Scientist: What sort of surface does this minibinder cover on its target, the endoribonuclease YbeY from Actinomycetota?

The target sequence is: MTLTCENETSYQIDLEALKAQAEFLFTALQLHADTELSITLVSSADMEELHLEWMQEPGATDILSFPMDELRPSSDPQPGILGDIAICPEFVEADPDRAGMAMTQRMEFLLVHGMLHLIGYDHATEDEYDAMFAFQDELLQQWQGARSAVGGARD

The 92-residue starting binder is: RALYRLPVRYGIRNALVLAGGESFSFRDFRRLLREDPDLARAYVREGAAELIAELERRAREDPENAEAYRRRIEFYRGIDEGLEEYAEALRQ

The two are predicted to dock like this:
Amino acid sequence: MTLTCENETSYQIDLEALKAQAEFLFTALQLHADTELSITLVSSADMEELHLEWMQEPGATDILSFPMDELRPSSDPQPGILGDIAICPEFVEADPDRAGMAMTQRMEFLLVHGMLHLIGYDHATEDEYDAMFAFQDELLQQWQGARSAVGGARD
Amino acid sequence: RALYRLPVRYGIRNALVLAGGESFSFRDFRRLLREDPDLARAYVREGAAELIAELERRAREDPENAEAYRRRIEFYRGIDEGLEEYAEALRQ
């Protein structure tokens, strides 16, 4: 199994939608279809431990990404291990900066964000920040269009 | 638990980067771990020893975050157990 999505919380999150979005992003980012990725939804307590231990930052956060093979977009991609993503739904729900957005939309944004980090996008500088968020917006719009055409879903 | 699975393979990857550099993929390491586990362990132990030394230095220089560095030091000191957990997970 190359793509896994697990929910270790009590939050009701559509894991099949997250997997479908990740598979869409493999294609859009020119990664091999058999790319390995794990997505795990974790409690605030577990996220706080991950954040402190691996990033030296106190408190929980919305998402952490752990790159493995440092895969990059390629016209001839090879299978590899993209890495691991941890998301904390409790933190995401409580985030005042995104109040008024549906939880589905917040999760879609975070998955795009996390996968761009896994392929080496960073926002240490203003130019990197602008480039990353511009590409993130483009990918999010492509995904939202694709899932609406297939599922017929309306917000 | 997914928490221990996540940090275990990321921690092993960081040790491998120090020992072998970027020419060594984690997929290749998984193959090595099956085919020659003693050699796989030797690579990880080498990188773990280098990481422990660096983390001890950082803990002295950044006492406000010393507990975070000590947690990672403890992980690498027990790296043989982490490797066995990872190898067991791969067999299942």

Colleague: An acidic surface of helix, strands and loops, with hydrophobic side chains such as the target's Leu50, Trp54, Phe66, Met68 and Ile81 among the charges. The binder meets it with its first, second and fourth helices. Every structure and effect here is computed rather than measured, resting on predictions of how well the proteins fit together.

Scientist: Do Leu6Arg and Arg9His, in the binder's first helix, undermine what the starting design does well?

Colleague: Yes, they undermine predicted binding. Originally, Leu6 rests against the target's Asp84, while Arg9 forms salt bridges with the target's Glu36 and Asp84 and touches Met68. The variant cannot be placed reliably. Histidine is shorter and mostly uncharged, so it may fail to hold those acids, but either change could be responsible.

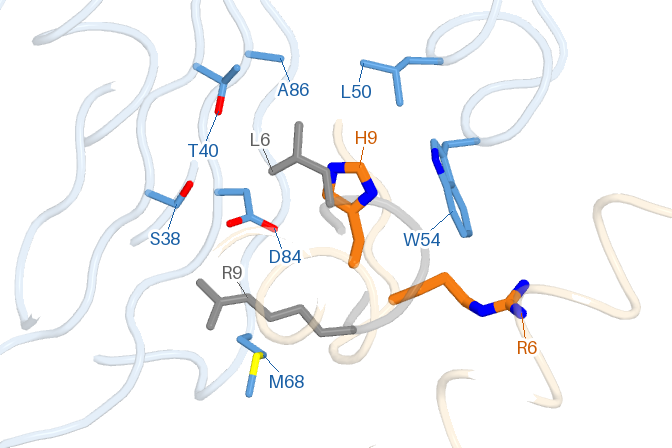
Leu6Arg and Arg9His near the target's Leu50, Met68 and Asp84, with old side chains gray, new ones orange and target residues blue. Throughout, dashed lines are the polar contacts of just the one model drawn; only those that persist from model to model count as bonds in the text.

Scientist: Suppose I'm ordering a variant with Arg72Tyr and Phe75Leu, in the fourth helix. Does it bind better or worse than the starting design?

Colleague: Worse; predicted binding drops. Both original residues lie against the target's Trp54, and Arg72 also hydrogen-bonds to the backbone of the target's Glu53. A rigid tyrosine might not reproduce that bond, but the new arrangement is uncertain, and this design doesn't separate the changes.

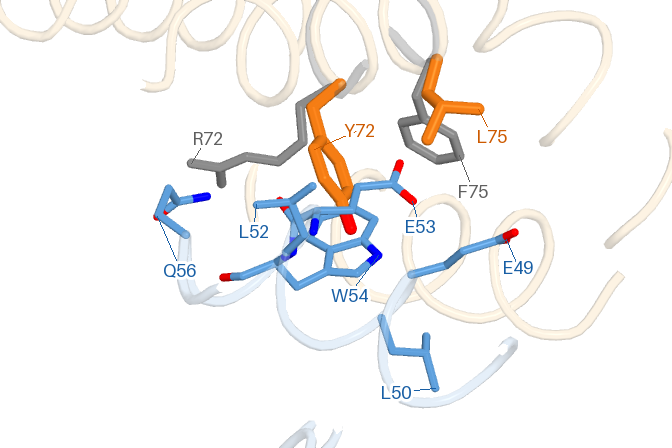
Arg72Tyr and Phe75Leu, laid onto the earlier design's pose, beside the target's Glu53 and Trp54.

Scientist: If Arg13Phe were the only difference, would binding remain the same?

Colleague: Yes, about the same, by prediction. In the first helix, Arg13 touches the target's Met68, bonds to its backbone and pairs with Glu70. Phenylalanine keeps only the packing against Met68. The binder also shifts, losing some contacts near its N-terminus and gaining others, including a salt bridge from its Arg27 to the target's Asp69. These may offset each other. The change isn't kept.

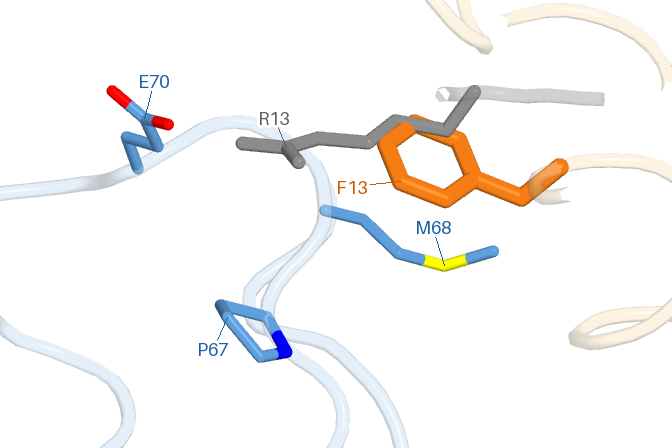
Arg13Phe beside the target's Pro67, Met68 and Glu70.

Scientist: Is Arg13Ile together with Ala68Val harmful or helpful?

Colleague: Harmful, the prediction suggests, and no dependable bound arrangement emerges. Isoleucine cannot supply Arg13's polar contacts, and valine adds bulk where the binder's Ala68, in the fourth helix, meets the target's Leu52. Both are also beta-branched, which helices tend to dislike, so either could contribute.

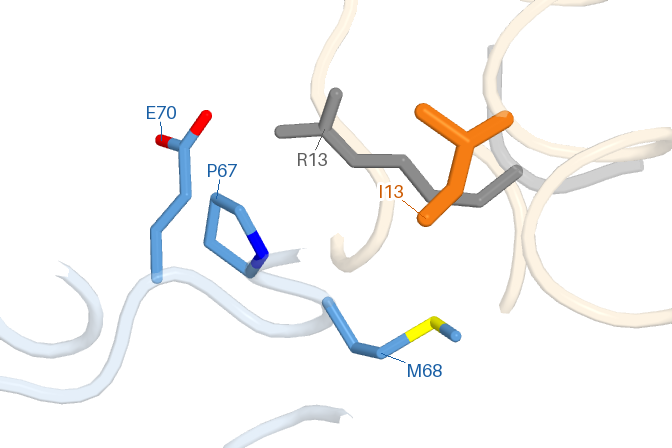
Arg13Ile near the target's Pro67, Met68 and Glu70.

Scientist: Is binding worse or better with Arg9Val alone?

Colleague: Worse, as modelled. Where this variant sits is unclear, but a short, neutral valine cannot form salt bridges with the target's Glu36 and Asp84. Since this is a single change, it suggests that the binder needs arginine's reach and charge here.

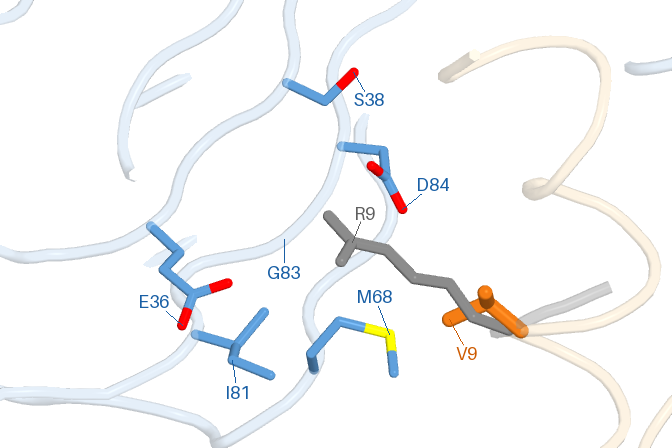
Arg9Val among the target's Glu36, Met68 and Asp84.

Scientist: Does Leu3Ala with Arg9Tyr improve binding, or is it a liability?

Colleague: It's a large liability in the prediction, leaving no trustworthy placement. In the first helix, Leu3 lies against the target's Asp46 and Leu50, and alanine offers much less surface. Tyrosine gives position 9 bulk but no positive charge. That fits the other Arg9 replacements, though each change's share is unknown.

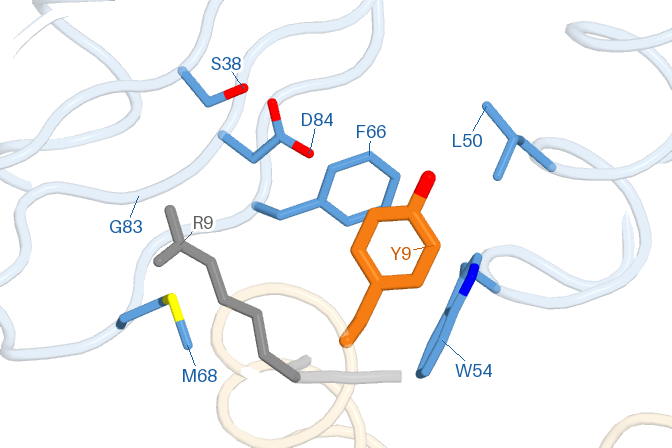
Arg9Tyr near the target's Phe66, Met68 and Asp84.

Scientist: Does Arg72Gln undermine what the starting design already does?

Colleague: No, it builds on it, with better predicted binding. Like arginine, glutamine bonds to the backbone of the target's Glu53 and nestles against Glu53 and Trp54. The charge therefore seems dispensable, although these unchanged contacts don't explain the gain. This becomes the best design so far.

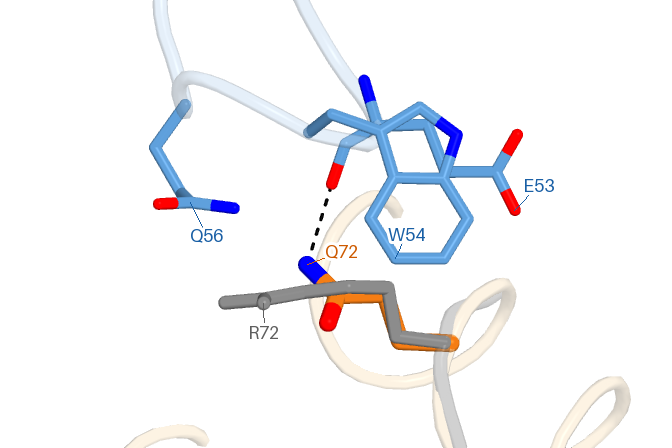
Arg72Gln beside the target's Glu53, Trp54 and Gln56.

Scientist: I'm weighing an order with Pro7Ser and Arg27Tyr added. Does that bind better or worse than the best design so far?

Colleague: Better; computed binding improves, and both changes carry forward. In the first helix, Pro7 simply touches the target's Trp54, whereas serine hydrogen-bonds to it. In the second, Tyr27 gives up arginine's bond to the backbone of the target's Pro79 but lies along the loop from Pro79 to Ile81, keeping its own backbone bond to the target's Asp69. The binder's Leu6 also gains contact with the target's Phe66. The new hydrogen bond, the ring's broad face or both could be helping.

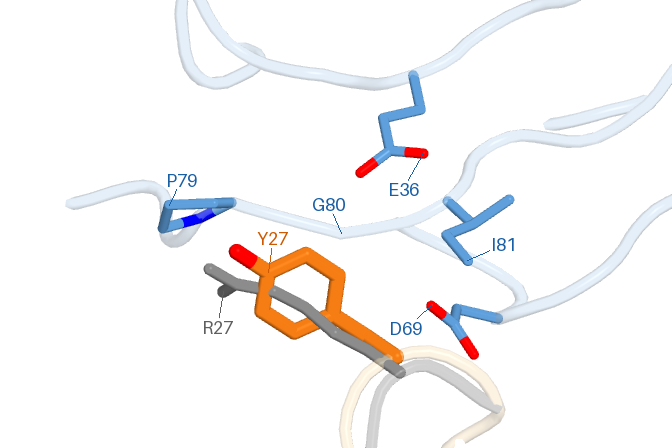
Arg27Tyr with the target's Asp69, Pro79, Gly80 and Ile81.

Scientist: If Phe26Tyr and Tyr27Asn were the only differences from that design, would binding stay the same?

Colleague: Yes, it's expected to stay about the same. Either ring at binder position 26 sits against the target's Met68 and Ile81. Asn27 still touches the target's Ile81 but not Pro79 or Gly80. Both positions keep their backbone bonds to the target's Asp69, which may explain the tolerance. Elsewhere, the binder's Leu6 reaches the target's Leu50, while its Arg13 loses the bond to the target's Met68. Neither change is kept.

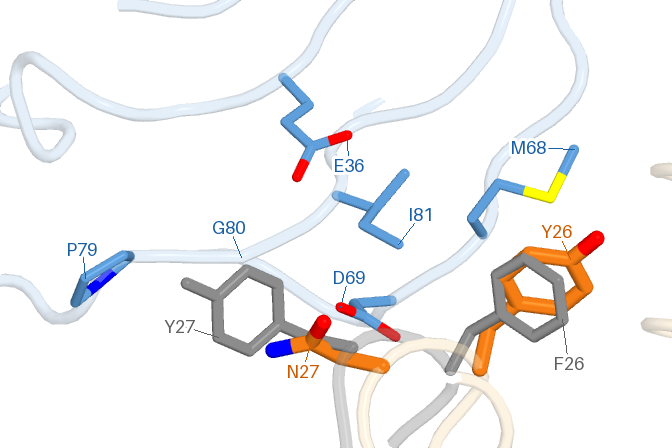
Phe26Tyr and Tyr27Asn near the target's Met68, Asp69 and Ile81.

Scientist: Are Leu6Phe and Asn14Met, both in the first helix, harmful or helpful?

Colleague: Very harmful to predicted binding. Leu6 touches the target's Phe66 and Asp84, and phenylalanine adds Thr40, Leu50, Ile85 and Ala86. Asn14 only grazes the target's Trp54, and methionine finds no consistent partner. Touching more residues need not mean fitting better: the ring may crowd the site, though the methionine can't be ruled out.

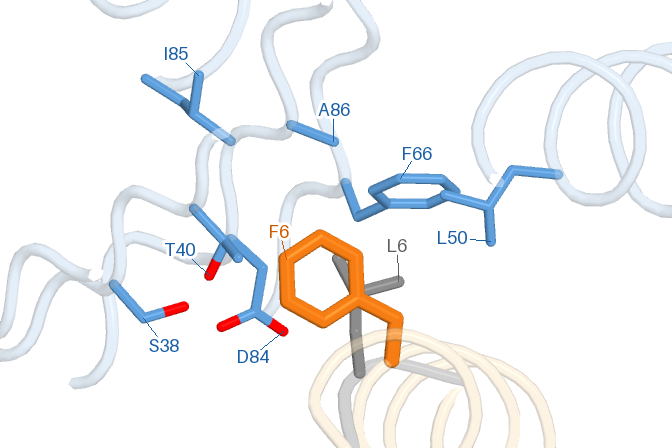
Leu6Phe among the target's Thr40, Leu50, Phe66, Asp84 and Ala86.

Scientist: Is binding worse or better with Leu6Ile and Ala68Gly?

Colleague: Better, as predicted, and both are kept. Ile6 retains the target's Phe66 and Asp84 and adds Leu50, so a different shape at the same size may suit this partly hydrophobic site. Gly68 only brushes the target's Leu52, which alanine rests against. The binder's Arg5 also gains hydrogen bonds to the target's Ser38 and Thr40, and its Leu3 reaches the target's Glu49. Neither change can be credited alone.

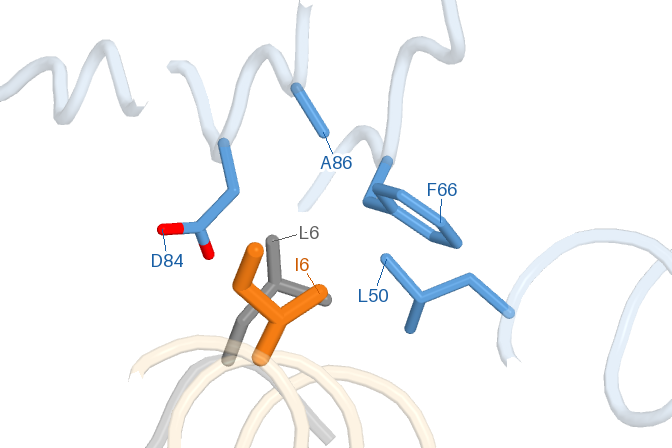
Leu6Ile beside the target's Leu50, Phe66, Asp84 and Ala86.

Scientist: Does Arg30Tyr improve binding, or is it a liability?

Colleague: It's a predicted liability, so arginine stays. From the second helix, Arg30 pairs with the target's Glu36 and leans on Ile81. Tyrosine keeps the Ile81 contact but loses the salt bridge, which points to charge as the useful feature.

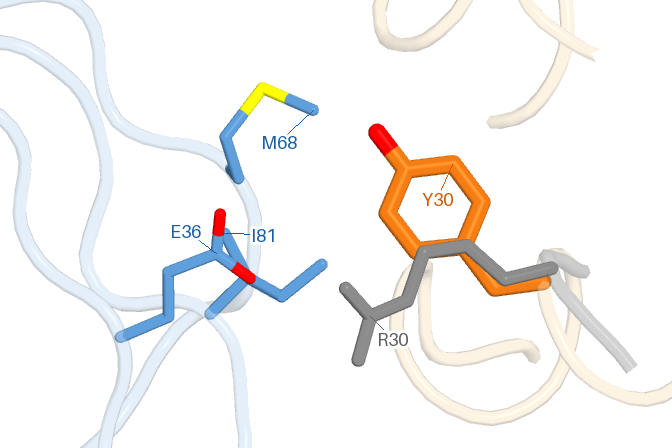
Arg30Tyr near the target's Glu36, Met68 and Ile81.

Scientist: Does Phe75Leu by itself undermine the best design so far?

Colleague: No, it improves modelled binding and carries forward. Leucine lies against the target's Trp54 as phenylalanine does, and the binder's Ser7 gains a hydrogen bond to the target's Glu53. Perhaps the smaller side chain lets the helices settle more comfortably. The earlier loss alongside Arg72Tyr may thus reflect the tyrosine, although the surrounding design now differs too.

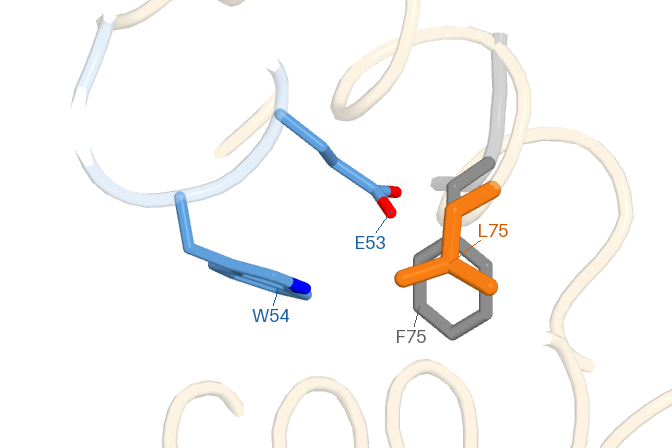
Phe75Leu beside the target's Glu53 and Trp54.

Scientist: If I order Ser25Leu on top of that, should I expect better or worse binding?

Colleague: Neither; the prediction is about the same. Ser25, in a binder loop, skims the target's Asp69, and leucine makes fuller contact. A hydrocarbon probably gains little against a charged side chain. Serine stays.

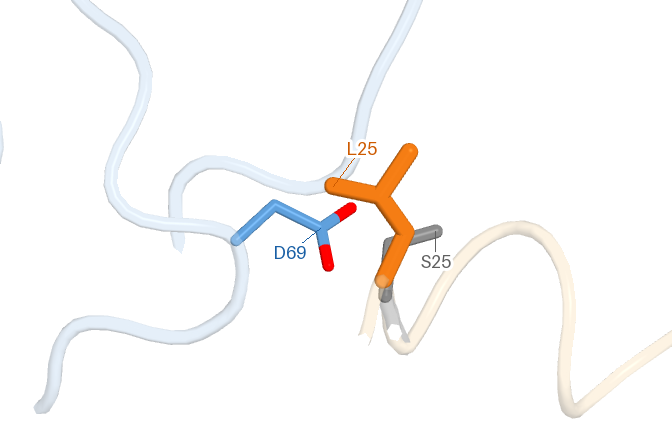
Ser25Leu next to the target's Asp69.

Scientist: With Val17Ile and Leu51Met as the only differences, would binding remain the same?

Colleague: Yes, computed binding is roughly unchanged. These positions, in the binder's first and third helices, have no lasting contact with the target before or after, so conservative changes plausibly matter little. Neither is kept.

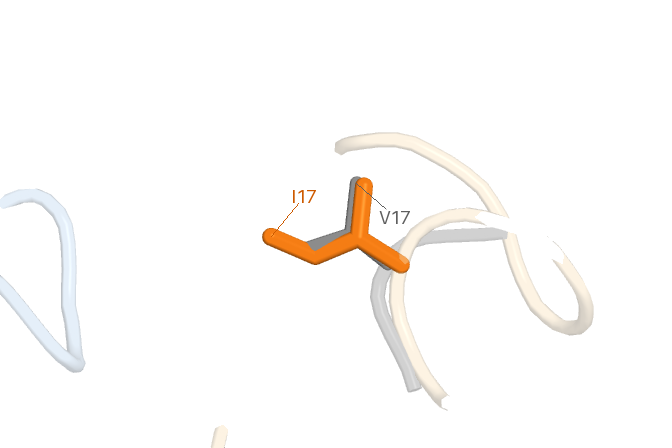
Val17Ile, with no target residue close enough to be drawn.

Scientist: Which design is best overall?

Colleague: The one carrying Leu6Ile, Pro7Ser, Arg27Tyr, Ala68Gly, Arg72Gln and Phe75Leu. Its predicted binding is far better than the starting design's, and its interface is modelled with confidence.

Its sequence is: RALYRISVRYGIRNALVLAGGESFSFYDFRRLLREDPDLARAYVREGAAELIAELERRAREDPENAEGYRRQIELYRGIDEGLEEYAEALRQ

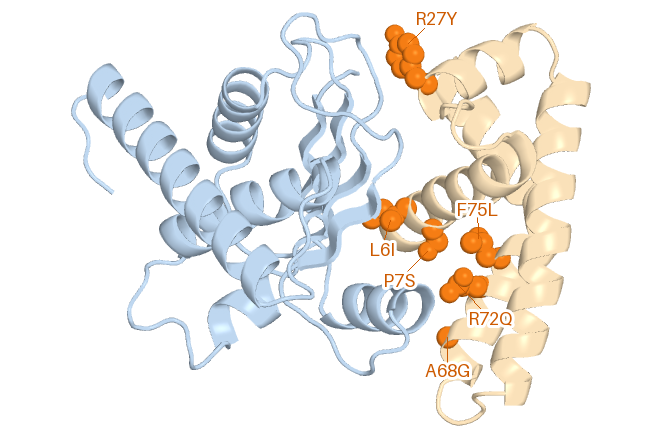
The whole final complex, with the target pale blue, the binder pale orange and side chains that differ from the start as orange spheres.

Scientist: So what does this target want from a binder?

Colleague: The predictions favor positive charge at particular spots: binder Arg9 facing the target's Asp84, and binder Arg30 facing its Glu36. Around the target's Glu53 and Trp54, they favor neutral hydrogen-bonding side chains, the binder's Ser7 and Gln72, with leucine at 75. The binder's Leu3, Ile6 and Tyr10 cover the target's Leu50, Trp54 and Phe66, while binder positions 26 and 27 hold its Asp69 through their backbones and tolerate some variation. Ile6, Ser7, Tyr27 and Gly68 enter in paired changes, so their individual value is less certain.

The predictions argue most directly against giving up either of those arginines. More tentatively, since the evidence comes from paired changes, they also discourage a charged side chain or large ring at binder position 6, isoleucine at 13 and tyrosine at 72.